Designing a minibinder against the archaeal UPF0200 protein ENX13_07415

The target is UPF0200 protein ENX13_07415, from Archaea.

Target sequence: MTEEEKVRLILLTGMPGSGKEEFLKICMNRGLRILRMGDFVRSEAVSRGLELTDENVGSLAQSMRESEGFDYWAKKTVEALDDRITLVDGVRGRAEVAFFRRAVKGRIVVVAVHASPMTRYQRLLARARSDAPRSWEEFERRDQRELRWGLGDVIARADYIIPNEGSLEDLRKRVEAVLDEIIR

Starting minibinder: MTEKDKIILDKLDKFEKSLIQLFKEAQEMKEKGEISKETFKFLFEEVILTSNTIFSIFKKKLKKELKKAE

Computed backbone of the complex, before any changes:
């Protein structure tokens, strides 16, 4: 298999509550390297002495996109890559995907995990985390924020879309099949 | 790069591998009911994945600094 045919990066995306976590767990069990783009934002916030609140992290992410370019966080992610097959979680925009394709030699595959809004809402509520939406209206506002960043465009153009409306076992089987095809 | 630099980088590689082992052990404990699904999720998302990304950032920075000293 030539270098161009071997997978180099797997870019994982999906709306909040879609169930991307099972994809990450299976990749971790396979020994794949995982980097999360949001952690690059948090790392930069710490280096600037910012408290790690949703407001501060979100404001920093946006301000760097506006001042340095919408591919800024993708650039930071590429700087941390090594020669291993790497899954990058949290890709949100066309500019980021385009940067990865320009900067990284080898095959890049975009995978989206998808679930309907009601399913995602109920899953976020069931988590009982402090960041759970307080209402359907807050959930929709968060979705619109993600869509304004370009997340819908990345999902619509994904190489693989994995539906997650059924059982955890069904999701796991779909994820394994996709990974077997990508990594073969 | 000096021989001591290579030892430090090797130790950092071993630490990174220990995160994978922590994940596998926590996953096994969750499957046996020894920890809750919520505890496992916190360990995976907030401890293991965050540490893996942050460590990758700092490891690359360290390699750059070690090369500048040559």

All structures and outcomes here are computed, not measured, with effects on binding read from predicted models of the complex.

1. The starting design is the first parent sequence, and this mutant swaps its Lys24 to Arg, Phe44 to Ile, Glu45 to Arg and Ser56 to Asn. Predicted binding is greatly reduced. In the parent, Phe44 on the binder's second helix rests against the target's Leu24, Lys25 and Met28, while Glu45 forms a salt bridge with target Arg129. Binder Ser56 hydrogen-bonds to target Arg33, and binder Lys24 only grazes target Asn29. The mutant cannot be placed reliably on the target, so its contacts are unknown. Losing an aromatic ring and reversing a charge are both plausible costs.

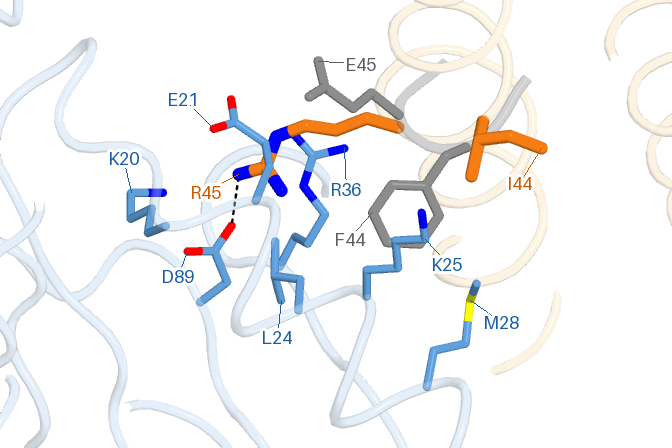
Glu45 to Arg and Phe44 to Ile near target Glu21, Leu24, Lys25, Met28 and Arg36, with old side chains in gray, new ones in orange and target residues in blue. Only one of the repeated predictions is pictured each time, with dashes for its possible hydrogen bonds; some don't hold up in repeat predictions, and the text doesn't count them.

2. Next come Phe23 to Met, Phe44 to Tyr, Glu46 to Asn and Leu49 to Tyr. The modelled interaction gets much weaker. The parent's Phe23, on the first helix, joins Phe44 in covering target Lys25 and Met28, and its Leu49 lies against Ile34 and Arg36 on a target strand. Binder Glu46 has no lasting partner. No dependable arrangement of the complex emerges, perhaps because three nonpolar contact residues change shape at once.

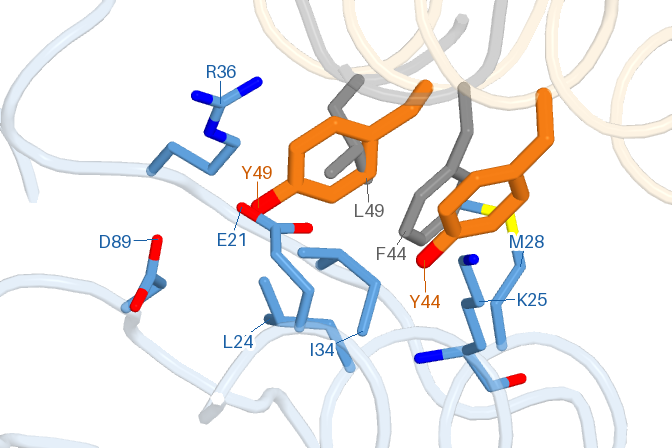
Leu49 to Tyr and Phe44 to Tyr, with target Leu24, Lys25, Met28, Ile34 and Arg36.

3. Two swaps go into the second helix, Ile57 to Tyr and Lys60 to Gln. The mutant comes out far ahead in the prediction. Where Ile57 touches only the target's Phe40, Tyr57 also reaches Lys76, Glu79 and Ala80 on another target helix and hydrogen-bonds to Glu79. Binder Lys60 merely brushes target Glu79 and Ala80, whereas Gln60 settles against Ala80 and Leu81. Tyrosine seems well suited to this mixed surface, offering a ring for the nonpolar parts and a hydroxyl for the acid, though the gain belongs to the pair. This mutant becomes the parent sequence.

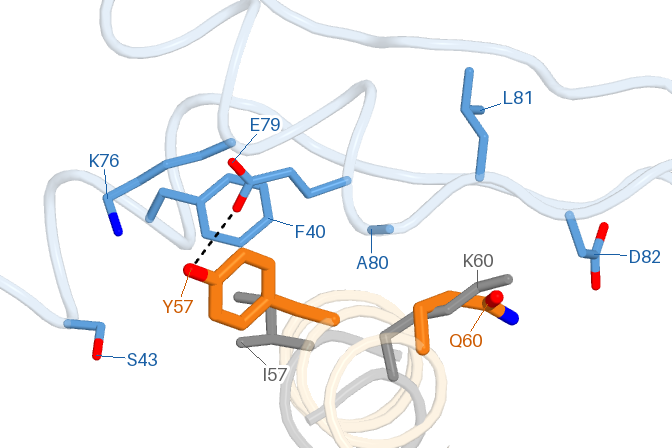
Ile57 to Tyr and Lys60 to Gln, with target Phe40, Lys76, Glu79, Ala80 and Leu81.

4. This mutant combines Glu16 to Asp, Ile48 to Phe, Thr53 to Met and Tyr57 to Trp. It is expected to reduce affinity sharply. The parent's Glu16 forms salt bridges with target Arg33 and Arg84, and its Ile48 touches target Met28. Its Thr53 lies against target Leu35, Asp39 and Phe40, hydrogen-bonding to Asp39 and the backbone of Arg36. The mutant's position is too uncertain to interpret, but Met53 and Trp57 both lack their predecessors' hydroxyl, and the shorter Asp16 may struggle to reach the arginines.

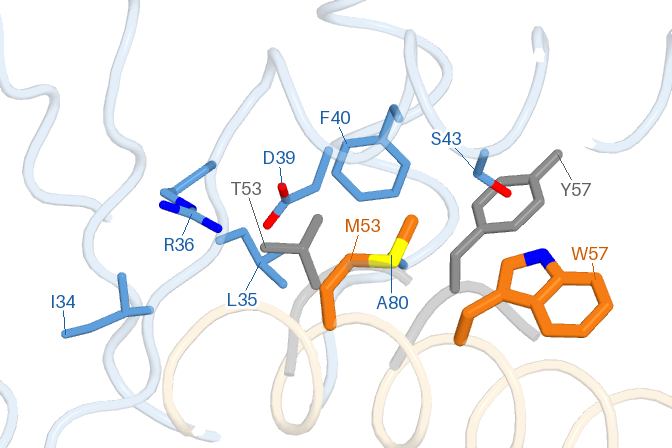
Thr53 to Met and Tyr57 to Trp, with target Leu35, Arg36, Asp39, Phe40 and Ala80.

5. With Phe23 to Tyr, Lys24 to Gln, Glu46 to Tyr and Gln60 to Trp, the design falls far behind in the prediction. In the parent, positions 24 and 46 contribute little contact, while Phe23 covers target Lys25, Met28 and Asn29, and Gln60 meets target Ala80 and Leu81. An extra hydroxyl at 23 or a bulky ring at 60 could disturb those fits, but the model offers no trustworthy complex in which to check.

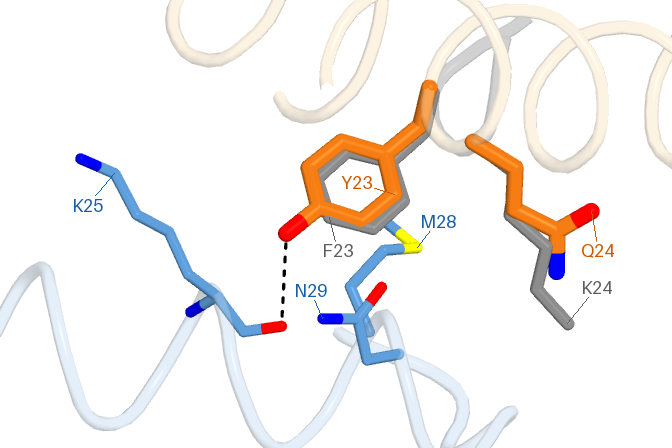
Phe23 to Tyr and Lys24 to Gln, with target Lys25, Met28 and Asn29.

6. The swaps here are Gln27 to Glu, Glu46 to Leu and Thr50 to His. Predicted binding is reduced. Binder Glu27 preserves the hydrogen bond that Gln27 makes to target Asn29, and position 46 still has no steady partner. The parent's Thr50 hydrogen-bonds to target Arg36 and Asp39; His50 keeps the bond to Asp39, lets go of Arg36 and touches Ser43. The larger ring may fit less comfortably here, but these modest changes do not clearly explain the decline.

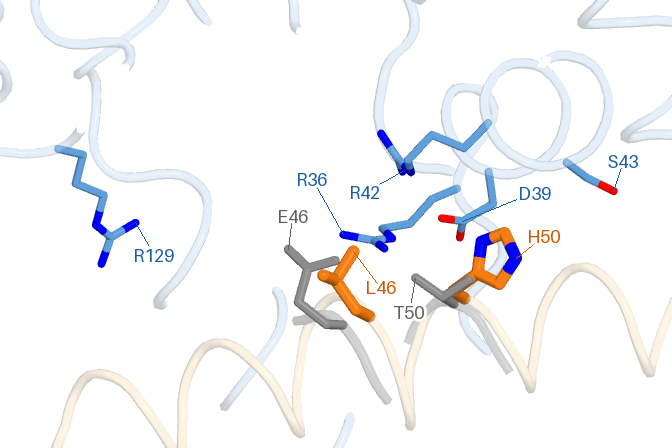
Thr50 to His and Glu46 to Leu, with target Arg36, Asp39, Ser43 and Arg129.

7. Now the binder takes Phe23 to Tyr, Phe44 to Val, Leu49 to Ile and Asn52 to Leu. The modelled interaction gets far weaker. Again no reliable complex is found. Valine offers much less surface than Phe44 to the patch around target Met28, and a leucine side chain cannot reproduce the hydrogen bond from binder Asn52 to the backbone of target Ile34. Either loss could matter, as could the reshaping of positions 23 and 49.

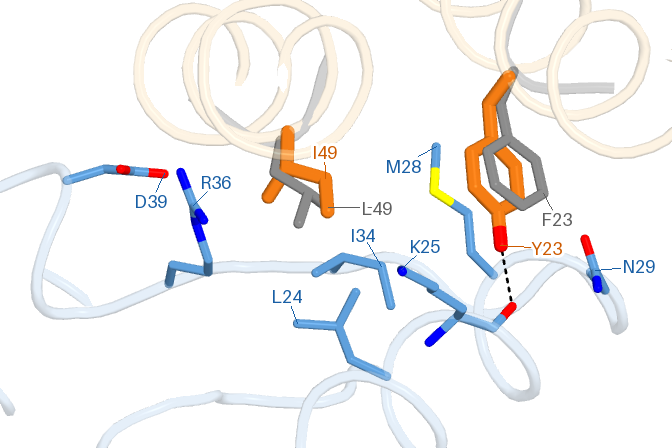
Leu49 to Ile and Phe23 to Tyr, with target Lys25, Met28, Asn29, Ile34 and Arg36.

8. This mutant carries Glu45 to Arg, Glu46 to Asp and Asn52 to Arg, and it comes out behind in the prediction. Binder Arg45 relieves the clash of charges between Glu45 and target Glu21, but brings a positive charge close to target Arg127 and Arg129. Binder Arg52 gives up the hydrogen bond to the target's Ile34 backbone and lies along Met28 and Arg33, near the equally positive Arg84. The binder's Asp46 makes no lasting contact. Repulsion from the target's arginines is a likely cost.

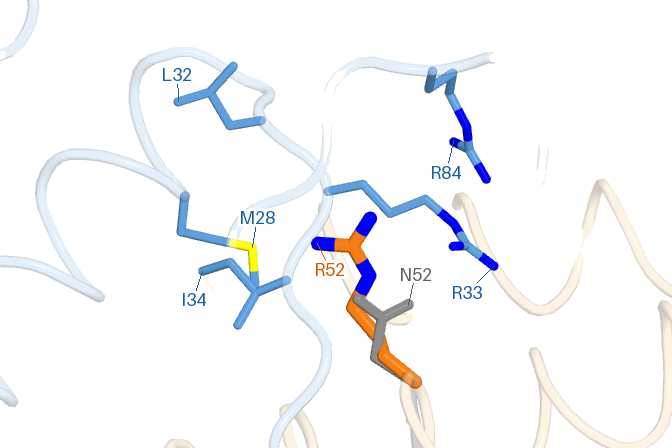
Asn52 to Arg, with target Met28, Arg33, Ile34 and Arg84.

9. The next swaps are Ile20 to Val, Glu45 to Met and Thr50 to Pro. Predicted binding is improved. Binder Met45 retains a backbone hydrogen bond with target Arg36 and lies against target Glu21 and Leu24. A neutral, flexible chain plausibly suits a spot with both acidic and basic neighbors. Binder Lys41 also gains a salt bridge with target Glu21. Pro50 stays against target Asp39 without either of threonine's hydrogen bonds, so those appear dispensable, and Val20 only skims target Met28. All three swaps pass into the new parent sequence.

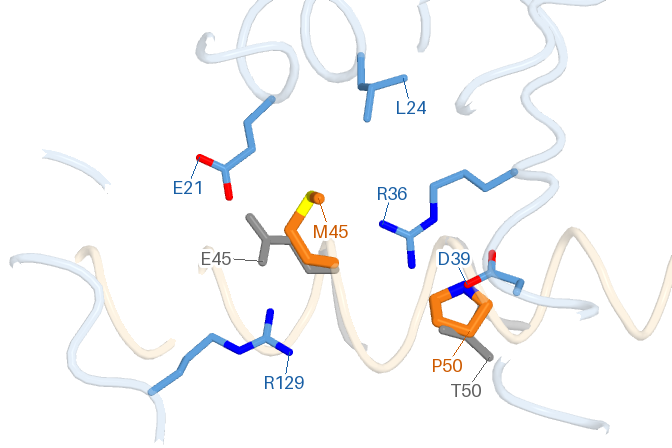
Glu45 to Met and Thr50 to Pro, with target Glu21, Leu24, Arg36, Asp39 and Arg129.

10. Lys24 to Phe, Lys30 to Ala, Lys41 to Glu and Glu46 to Asp are made together. They are expected to enhance affinity. Binder Phe24 gains a contact with target Asn29, and Ala30 removes a positive charge from beside target Lys25. Binder Glu41 trades the salt bridge with target Glu21 for one with Lys25, also ending the unfavorable approach of Lys41 to target Arg127. Binder Asp46 has no steady partner, and Phe23 slips off target Lys25. Better charge matching probably contributes, although no swap is isolated. This mutant becomes the parent sequence.

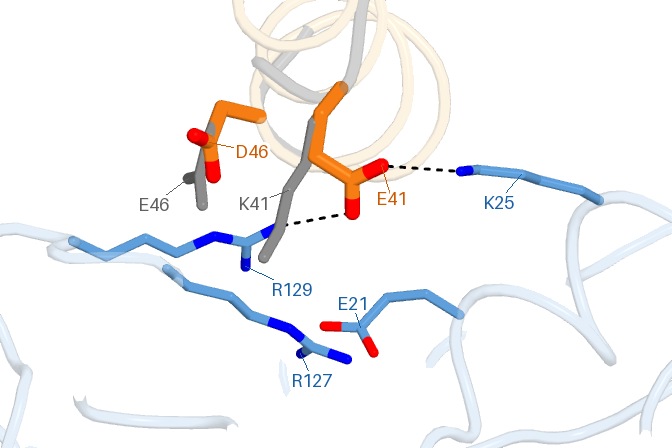
Lys41 to Glu and Glu46 to Asp, with target Glu21, Lys25, Arg127 and Arg129.

11. This mutant has Phe24 to Trp, Gln27 to Trp, Glu41 to His and Pro50 to Ala. The modelled interaction gets weaker. Binder Trp24 hardly reaches target Asn29, while Trp27 leans on target Lys25 and Asn29 but loses glutamine's hydrogen bond. His41 exchanges the salt bridge with target Lys25 for a hydrogen bond to target Arg129, and Ala50 makes only glancing contact with target Arg36 and Asp39. The added contacts apparently do not repay the lost ones.

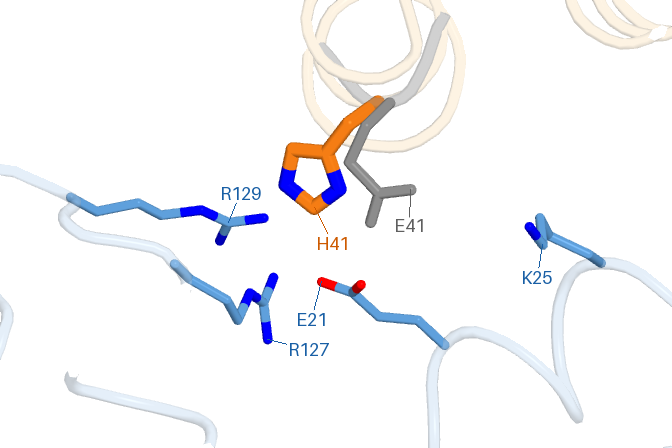
Glu41 to His, with target Glu21, Lys25, Arg127 and Arg129.

12. After Glu41 to Gln, Thr53 to Ile and Tyr57 to Asn, predicted binding is greatly reduced. Binder Gln41 holds target Lys25 by a hydrogen bond instead of a salt bridge. Ile53 loses threonine's hydrogen bonds and shifts from target Asp39 and Phe40 toward Ile34 and Arg36. Asn57 leaves the whole patch that tyrosine covers and bonds to target Arg33, which loses its salt bridge with binder Glu16. Binder Pro50 also leaves target Asp39, suggesting that the second helix has shifted.

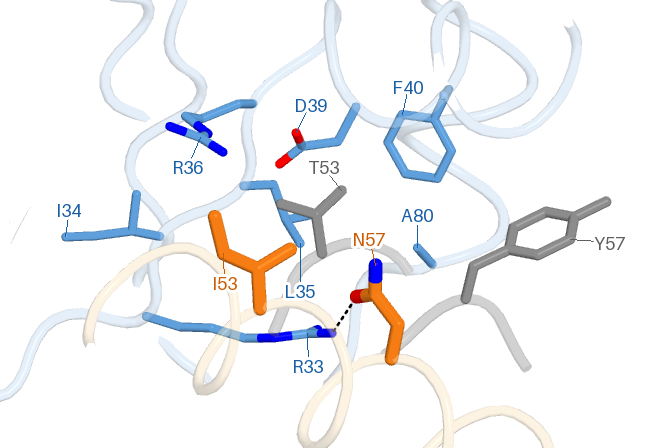
Thr53 to Ile and Tyr57 to Asn, with target Arg33, Ile34, Arg36, Asp39, Phe40 and Ala80.

13. The pair Thr53 to Glu and Gln60 to Met comes out far behind in the prediction. Binder Glu53 places a negative charge beside target Asp39, where threonine supplies a hydrogen bond, and also loses the bond to the target's Arg36 backbone. The parent's Gln60 touches target Ala80 and Leu81 and hydrogen-bonds to the Leu81 backbone, whereas Met60 only grazes target Glu79. Binder Ile54 also loses target Phe40 and Ser43. Repulsion and lost hydrogen bonds plausibly combine here.

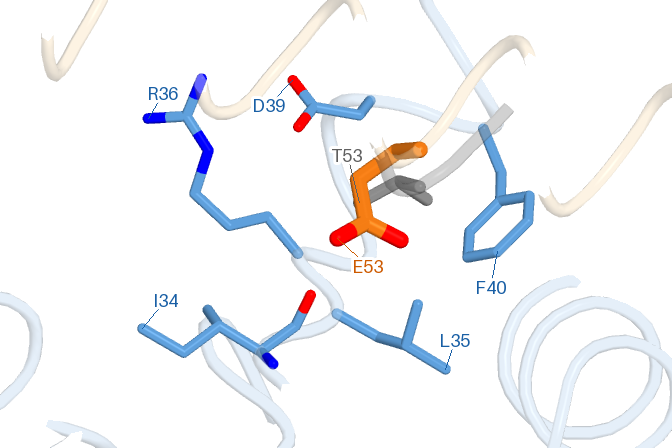
Thr53 to Glu, with target Leu35, Arg36, Asp39 and Phe40.

14. This mutant introduces Phe44 to Tyr, Met45 to Trp, Asn52 to Trp and Tyr57 to Met. A large drop in affinity is expected. Binder Tyr44 gains a hydrogen bond to the target's Lys25 backbone but loses target Leu24, while Trp45 keeps methionine's partners. Trp52 spreads over target Met28, Arg33 and Ile34 at the price of asparagine's hydrogen bond. Met57 retains only target Phe40, and binder Gln60 loses its bond to target Leu81. The larger rings do not seem to compensate for these losses.

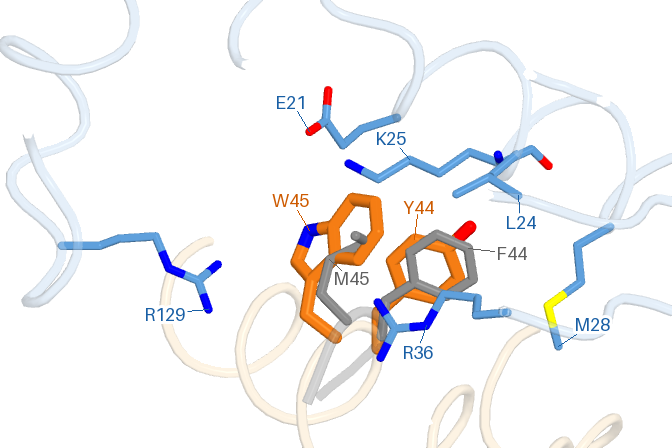
Met45 to Trp and Phe44 to Tyr, with target Glu21, Leu24, Lys25, Met28 and Arg36.

15. The swaps are Met45 to Trp and Tyr57 to Arg. The modelled interaction gets much weaker. Binder Trp45 again keeps methionine's partners. Arg57 might in principle pair with target Glu79, but it touches only target Phe40. The binder also loses the links from its Glu16 to target Arg33, its Phe40 to target Lys25, and its Gln60 to the target's Leu81 backbone. Losing tyrosine is the likelier cause, though Trp45 cannot be cleared.

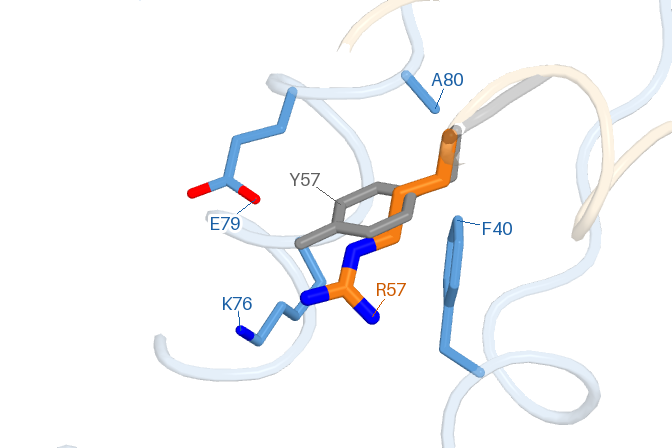
Tyr57 to Arg, with target Phe40, Lys76, Glu79 and Ala80.

The best design overall is mutant 10, which also carries the swaps of mutants 3 and 9. It comes out far ahead of the starting design in the prediction, with a confidently modelled interface.

Final sequence: MTEKDKIILDKLDKFEKSLVQLFFEAQEMAEKGEISKETFEFLFMDVILPSNTIFSYFKQKLKKELKKAE

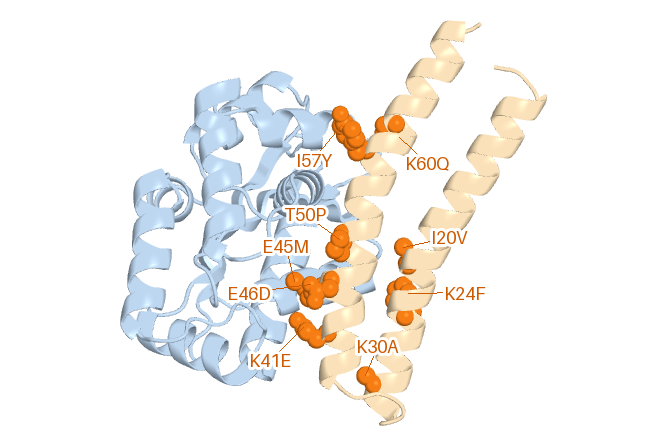
The whole final complex, with the target in pale blue, the binder in pale orange and the side chains that differ from the start as orange spheres.

Because no swap is tested alone, what this target wants is inferred from combinations. The predictions favor Tyr57 spanning target Phe40, Lys76, Glu79 and Ala80, with Gln60 reaching the backbone of target Leu81. They favor small polar side chains along the target's strand: binder Asn52 for the Ile34 backbone, Thr53 for Asp39 and the Arg36 backbone, and Ser56 for Arg33. Nonpolar contact comes from binder Phe23 and Phe44 around target Met28, Leu49 against target Ile34, and a compact Pro50 against target Asp39. Binder Phe24 and Gln27 meet target Asn29.

For charge, the predictions favor glutamates at binder positions 16 and 41, facing target Arg33 and Arg84 and target Lys25 respectively, and a neutral methionine at 45. They argue against positive charge at binder positions 30, 41, 45 and 52, negative charge at 53, and bulky rings added where a polar side chain already has a partner. Every mutant that replaces Phe23, Phe44, Thr53 or Tyr57 falls far behind in predicted binding, so these are the binder residues to keep first.